Biochemist: The site we're looking at poses a mixed problem. It is a helical surface with alanines and aromatic rings that want greasy partners, but it also has arginines at one end and glutamates at the other. A binder has to bury the first kind and pair off the second. The target is an aminoacyl-tRNA synthetase class I anticodon-binding domain-containing protein from bacteria, and the binder is a 63-residue miniprotein.

Target sequence: MIVKTLQERAKTIREMAEGAAFYFRETIEYDPKAAEKFLTADSAPLFDSLAERLTALEGFTEAEIEKVFNSIMEETGLKLGKIAQPVRVALTGTTISPGIFETMEALGKEATLGRLKAASKHAMGPAGA

Starting binder sequence: MSYFARRFKNYPESIRIAAEIADEAEEELEKLAGPRAGDPKTRKFLRIMRRFYEERLEKLANQ

Here is the predicted structure of the unmutated complex.
């Protein structure tokens, strides 16, 4: 990564910091391209199913969260990427973030569930329909 | 000398510049955290982000 001007450097810094801002926000603003691609009507059942299963967890740890994803993969035949990418957009607003399981553990159960529910509503709304 | 500048001090200039940018991004995250910067959950998240930036810098260095 080569920064050529002070403006480019300032933009890069903001982009890196913005990539972590999702942790500190109450609500998520979605990158329009990511939302158009991943927050679709087809994703809504995934968000709802994941939210239901995560609600049942007694411990909200990276390992327990991964087990839930593995169960969904086994039941649906979907590969991890097909599940994780829509979820990443739901949780962070973008497709670029740290590992999805540790991100979810860091956010905690309440924030994670709230964002999955909001993403499901977004996916079923006019833009998602 | 900040964390990433120290970590990557023996790398080519392009990498050292990127490391300085990562240090500045970390400072912006601390500003966003504000009073919560001392909270154990927030500190864990900041460590996750530090590792994420470090991995990206290492990938950049290795092409």
């Amino acid at each position: 990564m080569i920064v050529k001007t002070l403006q480019e450097r300032a933009k890069t810094i903001r982009e890196m910091a913005e990539g972590a801002a999702f942790y500190f926000r109450e609500t998520i603003e979605y990158d329009p391209k990511a939302a158009e691609k991943f927050l679709t009507a087809d994703s809504a059942p995934l968000f709802d199913s994941l939210a239901e299963r995560l609600t049942a967890l007694e411990g909200f740890t990276e390992a327990e969260i991964e087990k839930v994803f593995n169960s969904i993969m086994e039941e649906t035949g979907l590969k991890l990427g097909k599940i994780a990418q829509p979820v990443r957009v739901a949780l962070t607003g973008t497709t670029i973030s740290p590992g999805i399981f540790e991100t979810m553990e860091a956010l905690g159960k309440e924030a994670t569930l709230g964002r999955l529910k909001a993403a499901s509503k977004h996916a079923m709304g006019p833009a998602g329909a | 000398m900040s964390y990433f500048a120290r970590r990557f001090k023996n790398y080519p200039e392009s990498i050292r510049i990127a490391a300085e940018i990562a240090d500045e991004a970390e400072e912006e995250l601390e500003k966003l955290a504000g009073p919560r910067a001392g909270d154990p959950k927030t500190r864990k998240f900041l460590r996750i982000m530090r590792r994420f930036y470090e991995e990206r810098l290492e990938k950049l260095a290795n092409q």

Structural biologist: One caution first: the structures and the binding outcomes here are all computed, not measured, and any of them could be wrong. In the starting model, the binder's second and third helices do the work. Binder Phe45 sits among target Ala20, Phe22, Tyr23, Phe24 and Ala106, while binder Glu20 and Glu24 pair with target Arg9, and binder Lys44 with target Glu105.

Biochemist: The first trial has three changes: phenylalanine in place of Ala22, lysine in place of Glu28 and glycine in place of Leu60. Ala22 and Glu28, on helix 2, only graze the target, at Met16 and at Ile13 and Ala17. Leu60, on helix 3, has no lasting contact. Assume all three were introduced. Is binding predicted to drop?

Structural biologist: No, it's predicted to stay about level, so the parent sequence stands. Phe22 now lies against target Arg9, Ala10 and Ile13, and Lys28 reaches Glu18, but Gly60 touches nothing. The binder also shifts: Ile21 loses Ile13, Leu29 loses Ala20, and Thr42 loses its backbone hydrogen bond to Tyr23. The gains and losses may simply offset each other.

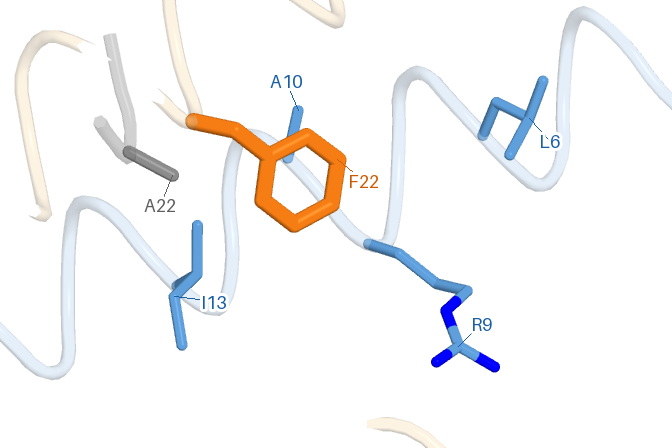
Phenylalanine in place of Ala22, with the old binder laid onto the new pose, near target Leu6, Arg9, Ala10 and Ile13; the old side chain is gray, the new one orange and the target's residues blue. Here and below, any dashes link polar atoms that lie close in one sampled model; the discussion ignores those that don't recur across predictions.

Biochemist: Next, a single change at the start of helix 2, where Ser14 has no steady contact with the target. Suppose glutamate were introduced in place of Ser14. What would happen to binding?

Structural biologist: It would likely improve, by a plain margin, and the change is carried forward. Glu14 makes no steady contact either, so the contacts don't explain the gain.

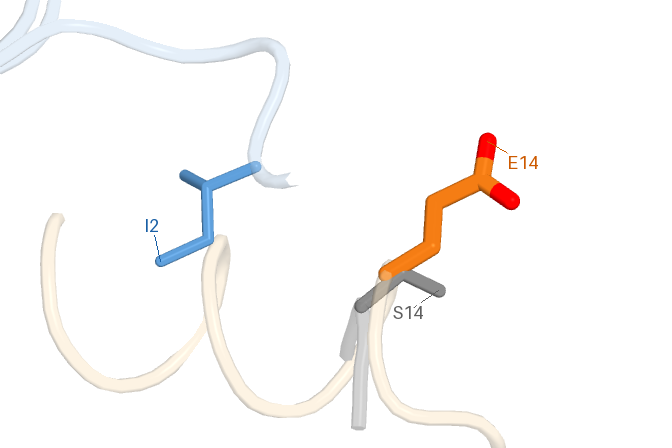
Glutamate in place of Ser14, with target Ile2 drawn.

Biochemist: On that new parent sequence, take leucine in place of Glu28, asparagine in place of Lys41 and glutamate in place of Phe52. Glu28 grazes target Ile13 and Ala17. Lys41, early in helix 3, gives a backbone hydrogen bond to Tyr23. Phe52, further along, lies on Ile96, Ser97 and Pro98. If these were made, would you call the result a stronger or weaker binder?

Structural biologist: Stronger, by a large predicted margin, and all three are kept. Leu28 settles on Ala17. Asn41 keeps the backbone bond and adds contact with Ala106, while Glu52 holds only Pro98. Nearby, Thr42 gains a hydrogen bond to Tyr23, and Lys44 now lies along Glu105 and Ala106. A greasy side chain plausibly suits Ala17 better than a charged one, but the trial can't say which change matters most.

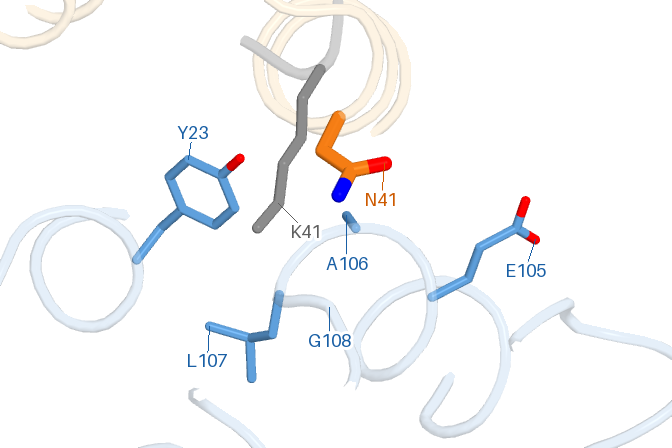
Asparagine in place of Lys41, near target Tyr23, Glu105, Ala106, Leu107 and Gly108.

Biochemist: Now phenylalanine in place of Leu29, arginine in place of Leu32 and isoleucine in place of Glu52. The two helix 2 leucines cover target Ala17 and Ala20, and Phe24, respectively; Glu52 rests on Pro98. Is this variant a stronger or weaker binder than the parent sequence?

Structural biologist: Weaker, and by a lot, on the prediction. The changes are dropped. The model can't place this complex reliably, so there are no new contacts to read. A charged arginine where a leucine met Phe24 is one plausible culprit, though the three changes aren't separated.

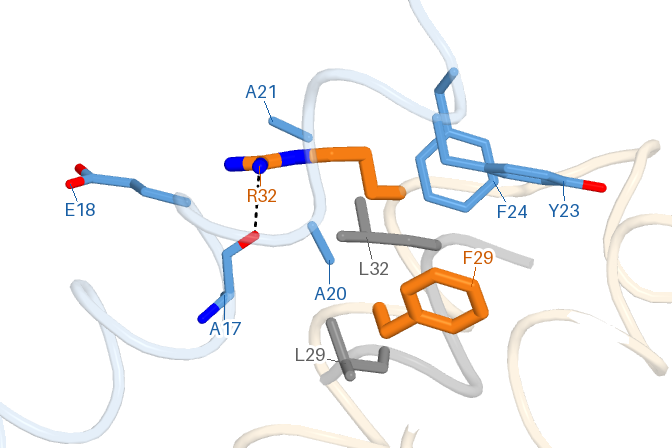
Phenylalanine in place of Leu29 and arginine in place of Leu32, near target Ala17, Glu18, Ala20, Ala21, Tyr23 and Phe24.

Biochemist: Another triple: lysine in place of Glu24, glycine in place of Ala33 and methionine in place of Lys44. Glu24 pairs with target Arg9 and touches Ile13. Ala33, at the end of helix 2, meets Phe24. Lys44 pairs with Glu105 and lies along Glu102 and Ala106. Characterise the binding outcome.

Structural biologist: Severely impaired binding, by prediction, so the parent sequence is unchanged. Lys24 finds no steady contact, Gly33 only brushes Phe24, and Met44 still touches Glu105 and Ala106 but can't form the salt bridge. The pose moves, and Glu20 and Ile21 both lose Arg9. Putting a positive charge near Arg9 and removing one near Glu105 both look unfavorable, though their shares are unknown.

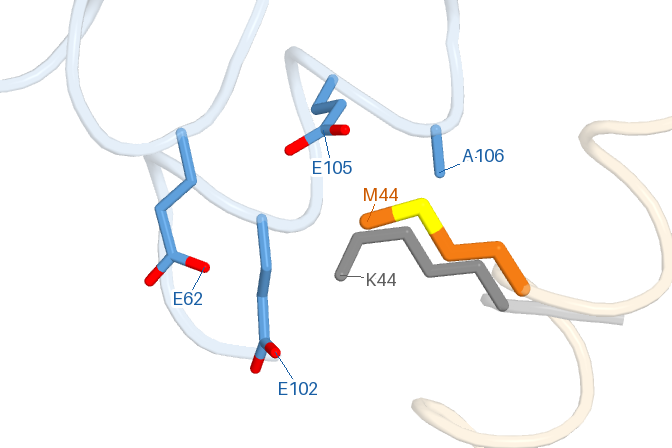
Methionine in place of Lys44, near target Glu62, Glu102, Glu105 and Ala106.

Biochemist: Back to position 60, near the end of helix 3. In the current parent sequence, Leu60 touches target Met1. Assume tyrosine were introduced in place of Leu60. Is binding predicted to rise?

Structural biologist: No, it's predicted to stay about level, and leucine remains. Tyr60 still touches Met1, and its side chain adds a hydrogen bond to that residue's backbone. One more polar contact at the target's chain end may be worth little.

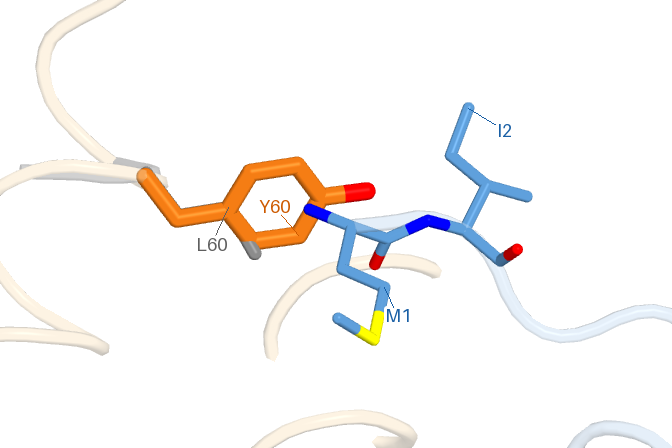
Tyrosine in place of Leu60, near target Met1 and Ile2.

Biochemist: Then the same tyrosine in place of Leu60, together with leucine in place of Ala18 and threonine in place of Ile21. Ala18 and Leu60 both touch Met1. Ile21 spreads over Met1, Val3, Arg9, Thr12 and Ile13. Suppose all three were introduced. What would happen to binding?

Structural biologist: It would likely improve, and by a large margin, so all three are carried forward. Leu18 now covers Leu6, Arg9, Ala10 and Ile13; Thr21 meets Ala10, Ile13 and Arg14; Tyr60 lies on Arg9 and Ile13. Glu14 now pairs with Arg9 and touches Leu6, as does Ile17, while Glu20 and Glu24 give up their salt bridges to Arg9. Larger, greasier cover from Leu18 may help. Tyr60 alone left binding level before, so the gain needs at least one of its partners.

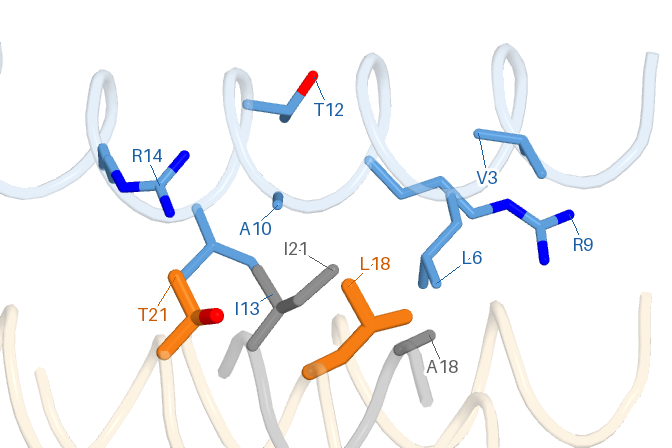
Threonine in place of Ile21 and leucine in place of Ala18, near target Val3, Leu6, Arg9, Ala10, Thr12, Ile13 and Arg14.

Biochemist: A subtle one, mid-helix 3: leucine in place of Ile48, which rests on target Pro98 and Glu102. If it were made, would you call the result a stronger or weaker binder?

Structural biologist: Weaker, with a large predicted loss, so isoleucine stays. Leu48 touches the same two residues, yet at the far end of the interface Glu14 loses both Leu6 and Arg9. The two side chains are equally greasy but differ in shape, which may matter here; the local contacts don't account for so big a drop.

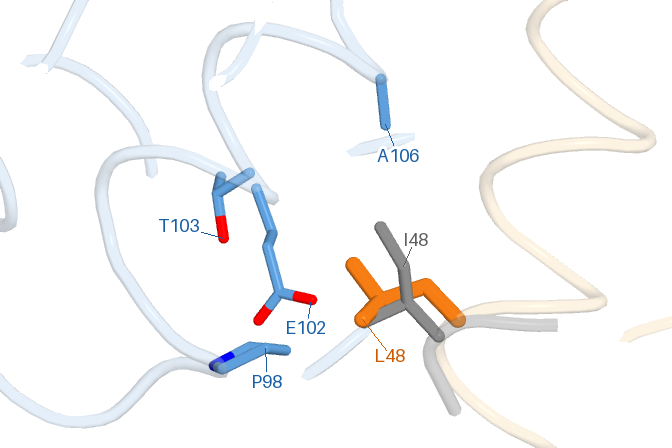
Leucine in place of Ile48, near target Pro98, Glu102, Thr103 and Ala106.

Biochemist: On helix 2, consider aspartate in place of Ala25, a small residue just grazing target Ile13 and Ala17. Is that variant a stronger or weaker binder than the parent sequence?

Structural biologist: Much weaker, according to the prediction, so alanine is kept. The modelled complex is too uncertain to give contacts. A likely reason is that a charge fits poorly beside isoleucine and alanine.

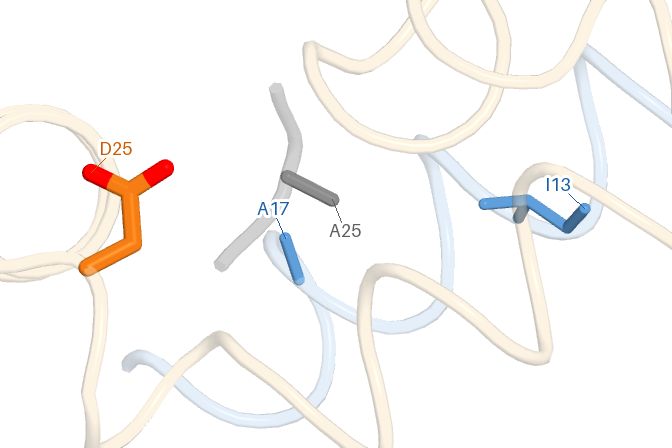
Aspartate in place of Ala25, laid onto the earlier design's pose, near target Ile13 and Ala17.

Biochemist: Now aspartate in place of Glu14, glycine in place of Phe45 and phenylalanine in place of Arg50. Glu14 pairs with Arg9 and touches Leu6. Phe45 is the ring among Ala20, Phe22, Tyr23, Phe24 and Ala106. Arg50 has no steady contact. Characterise the outcome.

Structural biologist: Binding is predicted to be badly impaired, and none of the three is kept. Again no dependable pose emerges. Glycine removes the whole aromatic side chain from a greasy pocket, which is the plainest suspect, but the other two changes can't be cleared.

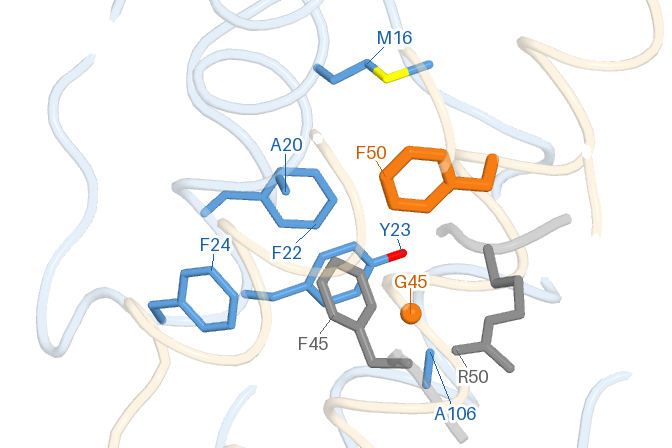
Glycine in place of Phe45 and phenylalanine in place of Arg50, near target Met16, Ala20, Phe22, Tyr23, Phe24 and Ala106.

Biochemist: Next, lysine in place of Ile17, lysine in place of Leu46 and tyrosine in place of Ile48. Ile17 touches Leu6, Leu46 brushes Phe24, and Ile48 rests on Pro98 and Glu102. Assume they were introduced. Is binding predicted to drop?

Structural biologist: Yes, predicted to drop sharply, and the parent sequence holds. Lys17 barely meets Leu6, Lys46 still only brushes Phe24, and Tyr48 has no steady contact. Leu29 gains Phe24 and Met49 gains Met16, but Lys44 loses its salt bridge to Glu105. Tyrosine may be too large for the place Ile48 holds, though the lysines could share the blame.

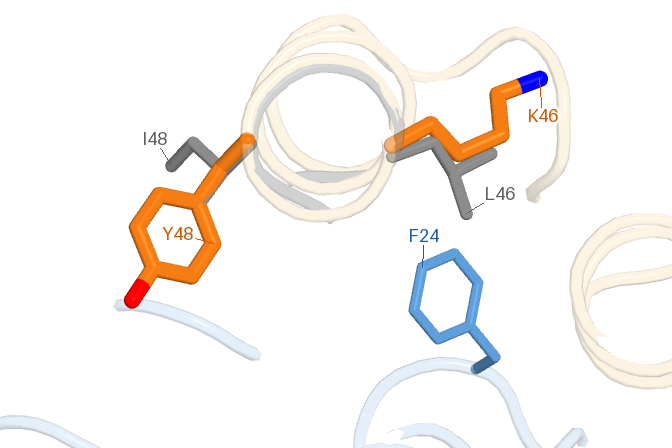
Tyrosine in place of Ile48 and lysine in place of Leu46, with the old binder laid onto the new pose, near target Phe24.

Biochemist: Then lysine in place of Ala33, arginine in place of Lys44 and glutamate in place of Phe45. Ala33 meets Phe24, Lys44 pairs with Glu105, and Phe45 fills the aromatic pocket. Suppose these were introduced into the binder. What would happen to its binding?

Structural biologist: It would probably weaken a great deal, so they are set aside. The model offers no trustworthy contacts. A charged glutamate among Phe22, Tyr23 and Phe24 is a likely problem, but it isn't tested alone.

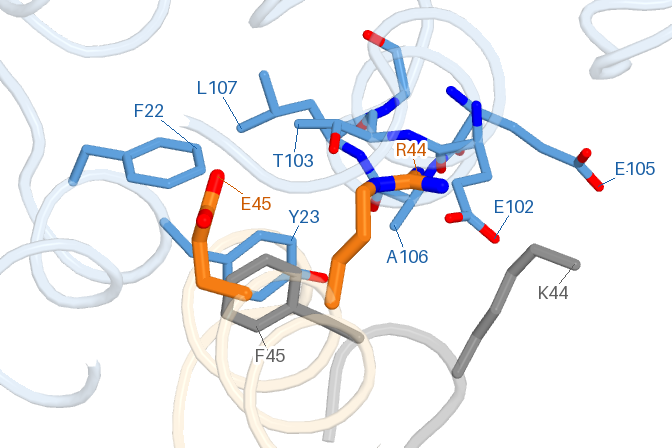
Glutamate in place of Phe45 and arginine in place of Lys44, laid onto the earlier design's pose, near target Phe22, Tyr23, Glu102, Thr103, Glu105, Ala106, Leu107 and Gly108.

Biochemist: A single change early in helix 3: glycine in place of Thr42, which touches Tyr23 and gives it a backbone hydrogen bond. If it were made, would the binder be stronger or weaker?

Structural biologist: Weaker, again by a large predicted margin, so threonine stays. Gly42 barely meets Tyr23 and Phe24, and the backbone bond is gone. Leu46 gains Phe24, but Leu32 loses it, and Phe45 loses Ala106. Glycine has no side chain to offer and tends to loosen a helix, which may explain the spread of losses.

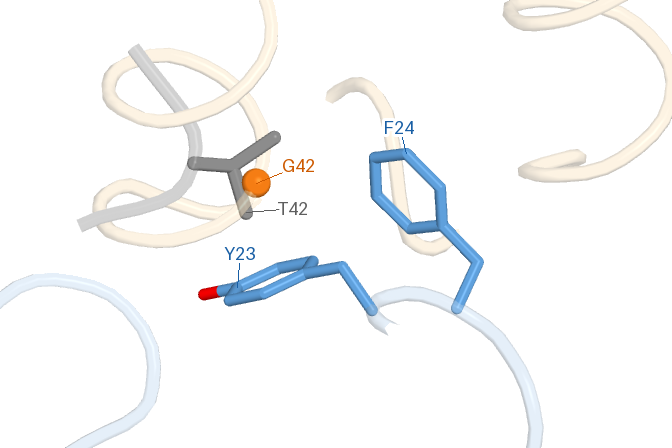
Glycine in place of Thr42, near target Tyr23 and Phe24.

Biochemist: Position 60 again, now with tyrosine lying on Arg9 and Ile13. Is the variant with glutamine in place of Tyr60 a stronger or weaker binder than the parent sequence?

Structural biologist: Far weaker, as predicted, so tyrosine is retained. Gln60 has no steady contact. Ile17 and Leu18 both lose Leu6, and Tyr53 loses its side-chain hydrogen bond to the backbone of Ile13. Glutamine lacks the ring that covered Arg9 and Ile13, a plausible cause.

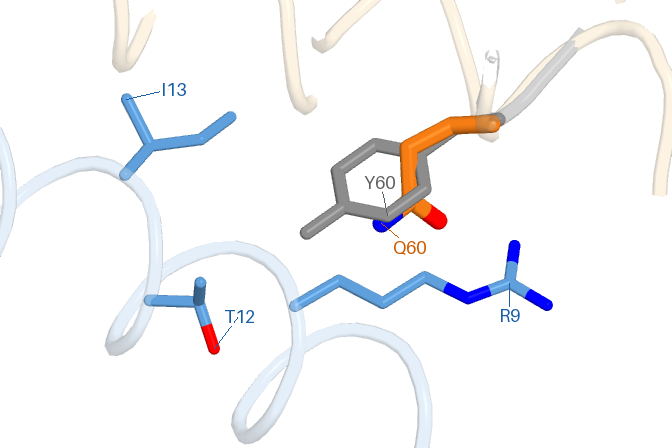
Glutamine in place of Tyr60, near target Arg9, Thr12 and Ile13.

Biochemist: Three conservative changes together: serine in place of Thr21, isoleucine in place of Met49 and aspartate in place of Glu52. Thr21 touches Ala10, Ile13 and Arg14; Met49 touches Ala20; Glu52 rests on Pro98, with its charge close to the like charge of Glu102. Characterise the binding outcome.

Structural biologist: Strongly impaired binding, on the prediction, and nothing is carried forward. Ser21 turns to Arg9 and Thr12, with a hydrogen bond to Arg9. Ile49 keeps Ala20 and adds Pro98, while Asp52 scarcely reaches Pro98. Glu14 loses Leu6 and its salt bridge to Arg9. Serine's missing methyl group may cost some greasy contact, but the trial doesn't isolate it.

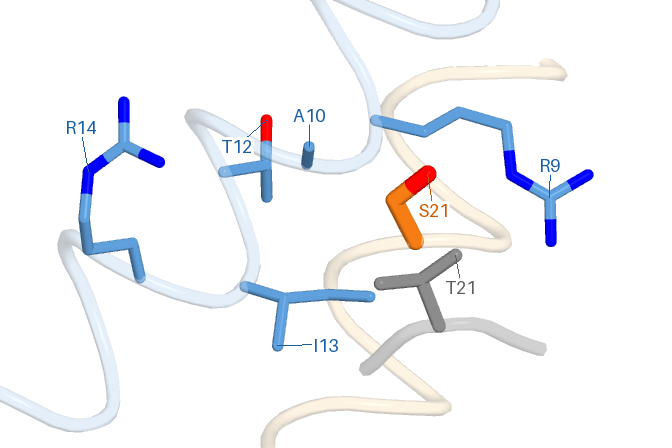
Serine in place of Thr21, near target Arg9, Ala10, Thr12, Ile13 and Arg14.

Biochemist: Ala25 once more, this time with a greasy replacement. Assume leucine were introduced there. Is binding predicted to rise?

Structural biologist: No, it's predicted to fall steeply, and alanine remains. Leu25 does gain Met16, and Leu29 gains Phe24, but Glu14, Ile17 and Leu18 all lose Leu6. The extra bulk probably costs more elsewhere than it earns locally.

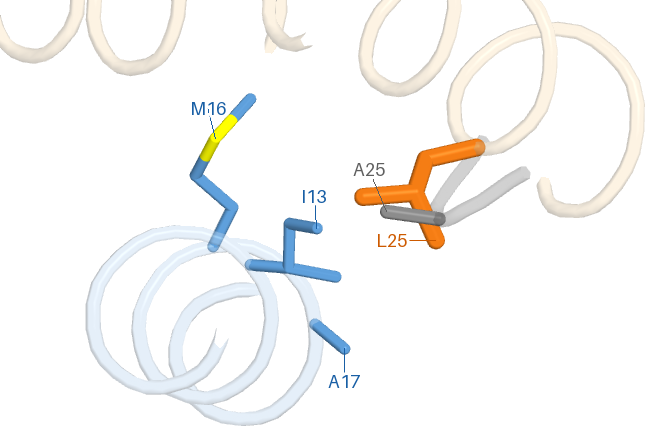
Leucine in place of Ala25, near target Ile13, Met16 and Ala17.

Biochemist: Now phenylalanine in place of Leu29, leucine in place of Phe45 and methionine in place of Arg51. Leu29 covers Ala17 and Ala20, Phe45 fills the aromatic pocket, and Arg51, on helix 3, pairs with Glu102. Suppose they were introduced. What would happen to binding?

Structural biologist: It would probably weaken severely, so the parent sequence is untouched. There is no reliable pose to interpret. Methionine can't form the salt bridge to Glu102, and leucine lacks phenylalanine's ring; either could contribute.

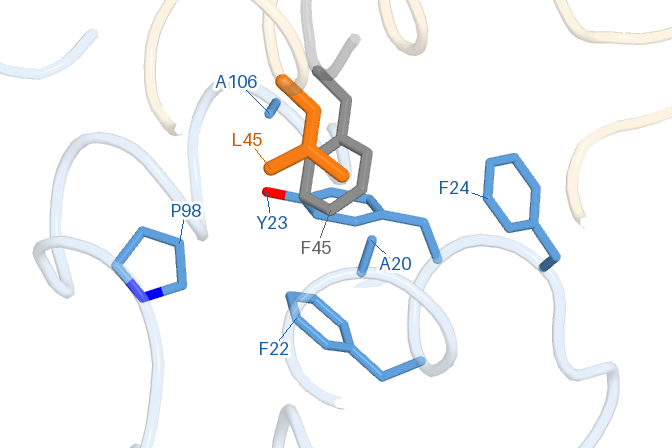
Leucine in place of Phe45, near target Ala20, Phe22, Tyr23, Phe24, Pro98 and Ala106.

Biochemist: And valine in place of Ala25, leucine in place of Ala33 and valine in place of Glu52? Ala25 grazes Ile13 and Ala17, Ala33 meets Phe24, and Glu52 rests on Pro98 near Glu102. If these were made, would you call the result stronger or weaker?

Structural biologist: Weaker, with another large predicted loss, so all three are dropped. Val25 gains Ile13 and Met16, Leu33 touches Tyr23 and Phe24, and Val52 keeps Pro98. Yet the pose shifts, and Glu14 loses Leu6 and Arg9. Added bulk on helix 2 may push the binder out of place, though the changes aren't separated.

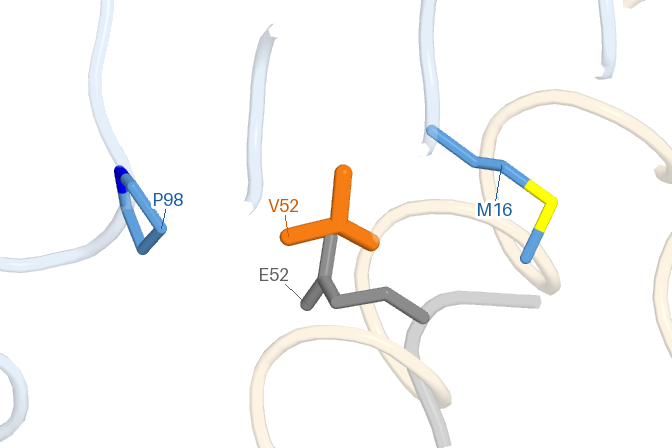
Valine in place of Glu52, near target Met16 and Pro98.

Biochemist: So which sequence is the overall best?

Structural biologist: The one that has stood since leucine, threonine and tyrosine came in at positions 18, 21 and 60. It also carries Glu14, Leu28, Asn41 and Glu52, and is predicted to bind far better than the start.

Final binder sequence: MSYFARRFKNYPEEIRILAETADEAEELLEKLAGPRAGDPNTRKFLRIMRREYEERLEKYANQ

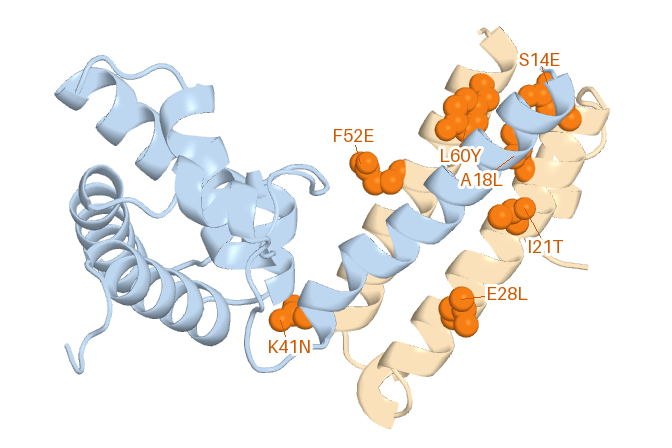
The whole final complex, with the target pale blue, the binder pale orange and the side chains that differ from the start shown as orange spheres.

Biochemist: What, then, does this target want from a binder?

Structural biologist: The predictions favor a greasy center with charges matched at its edges. At position 45, they favor phenylalanine among Ala20, Phe22, Tyr23, Phe24 and Ala106; glycine, glutamate and leucine all appear in much weaker variants, though always with other changes. Leu29 and Leu32 cover the neighboring alanines and Phe24, with the same caveat.

Biochemist: And where do single changes give firmer guidance?

Structural biologist: Position 25 wants to stay small: aspartate and leucine each fail there alone. Position 48 favors isoleucine over leucine, position 42 favors threonine over glycine, and position 60, in the final setting, favors tyrosine's ring over glutamine. Leu18 and Thr21 complete the cover over Ala10 and Ile13, but they arrived together with Tyr60, so their separate worth is unknown.

Biochemist: What about the charges?

Structural biologist: The model pairs acidic Glu14 with Arg9, basic Lys44 with Glu105 and basic Arg51 with Glu102. Keeping those signs looks sensible, though the changes at 44 and 51 were never tested alone. Glu52 is less clear, since it sits near the like charge of Glu102, yet every variant replacing it also changed something else. What the predictions advise against is bulk or charge at position 25, loss of the ring at 60 and, more tentatively, loss of the ring at 45.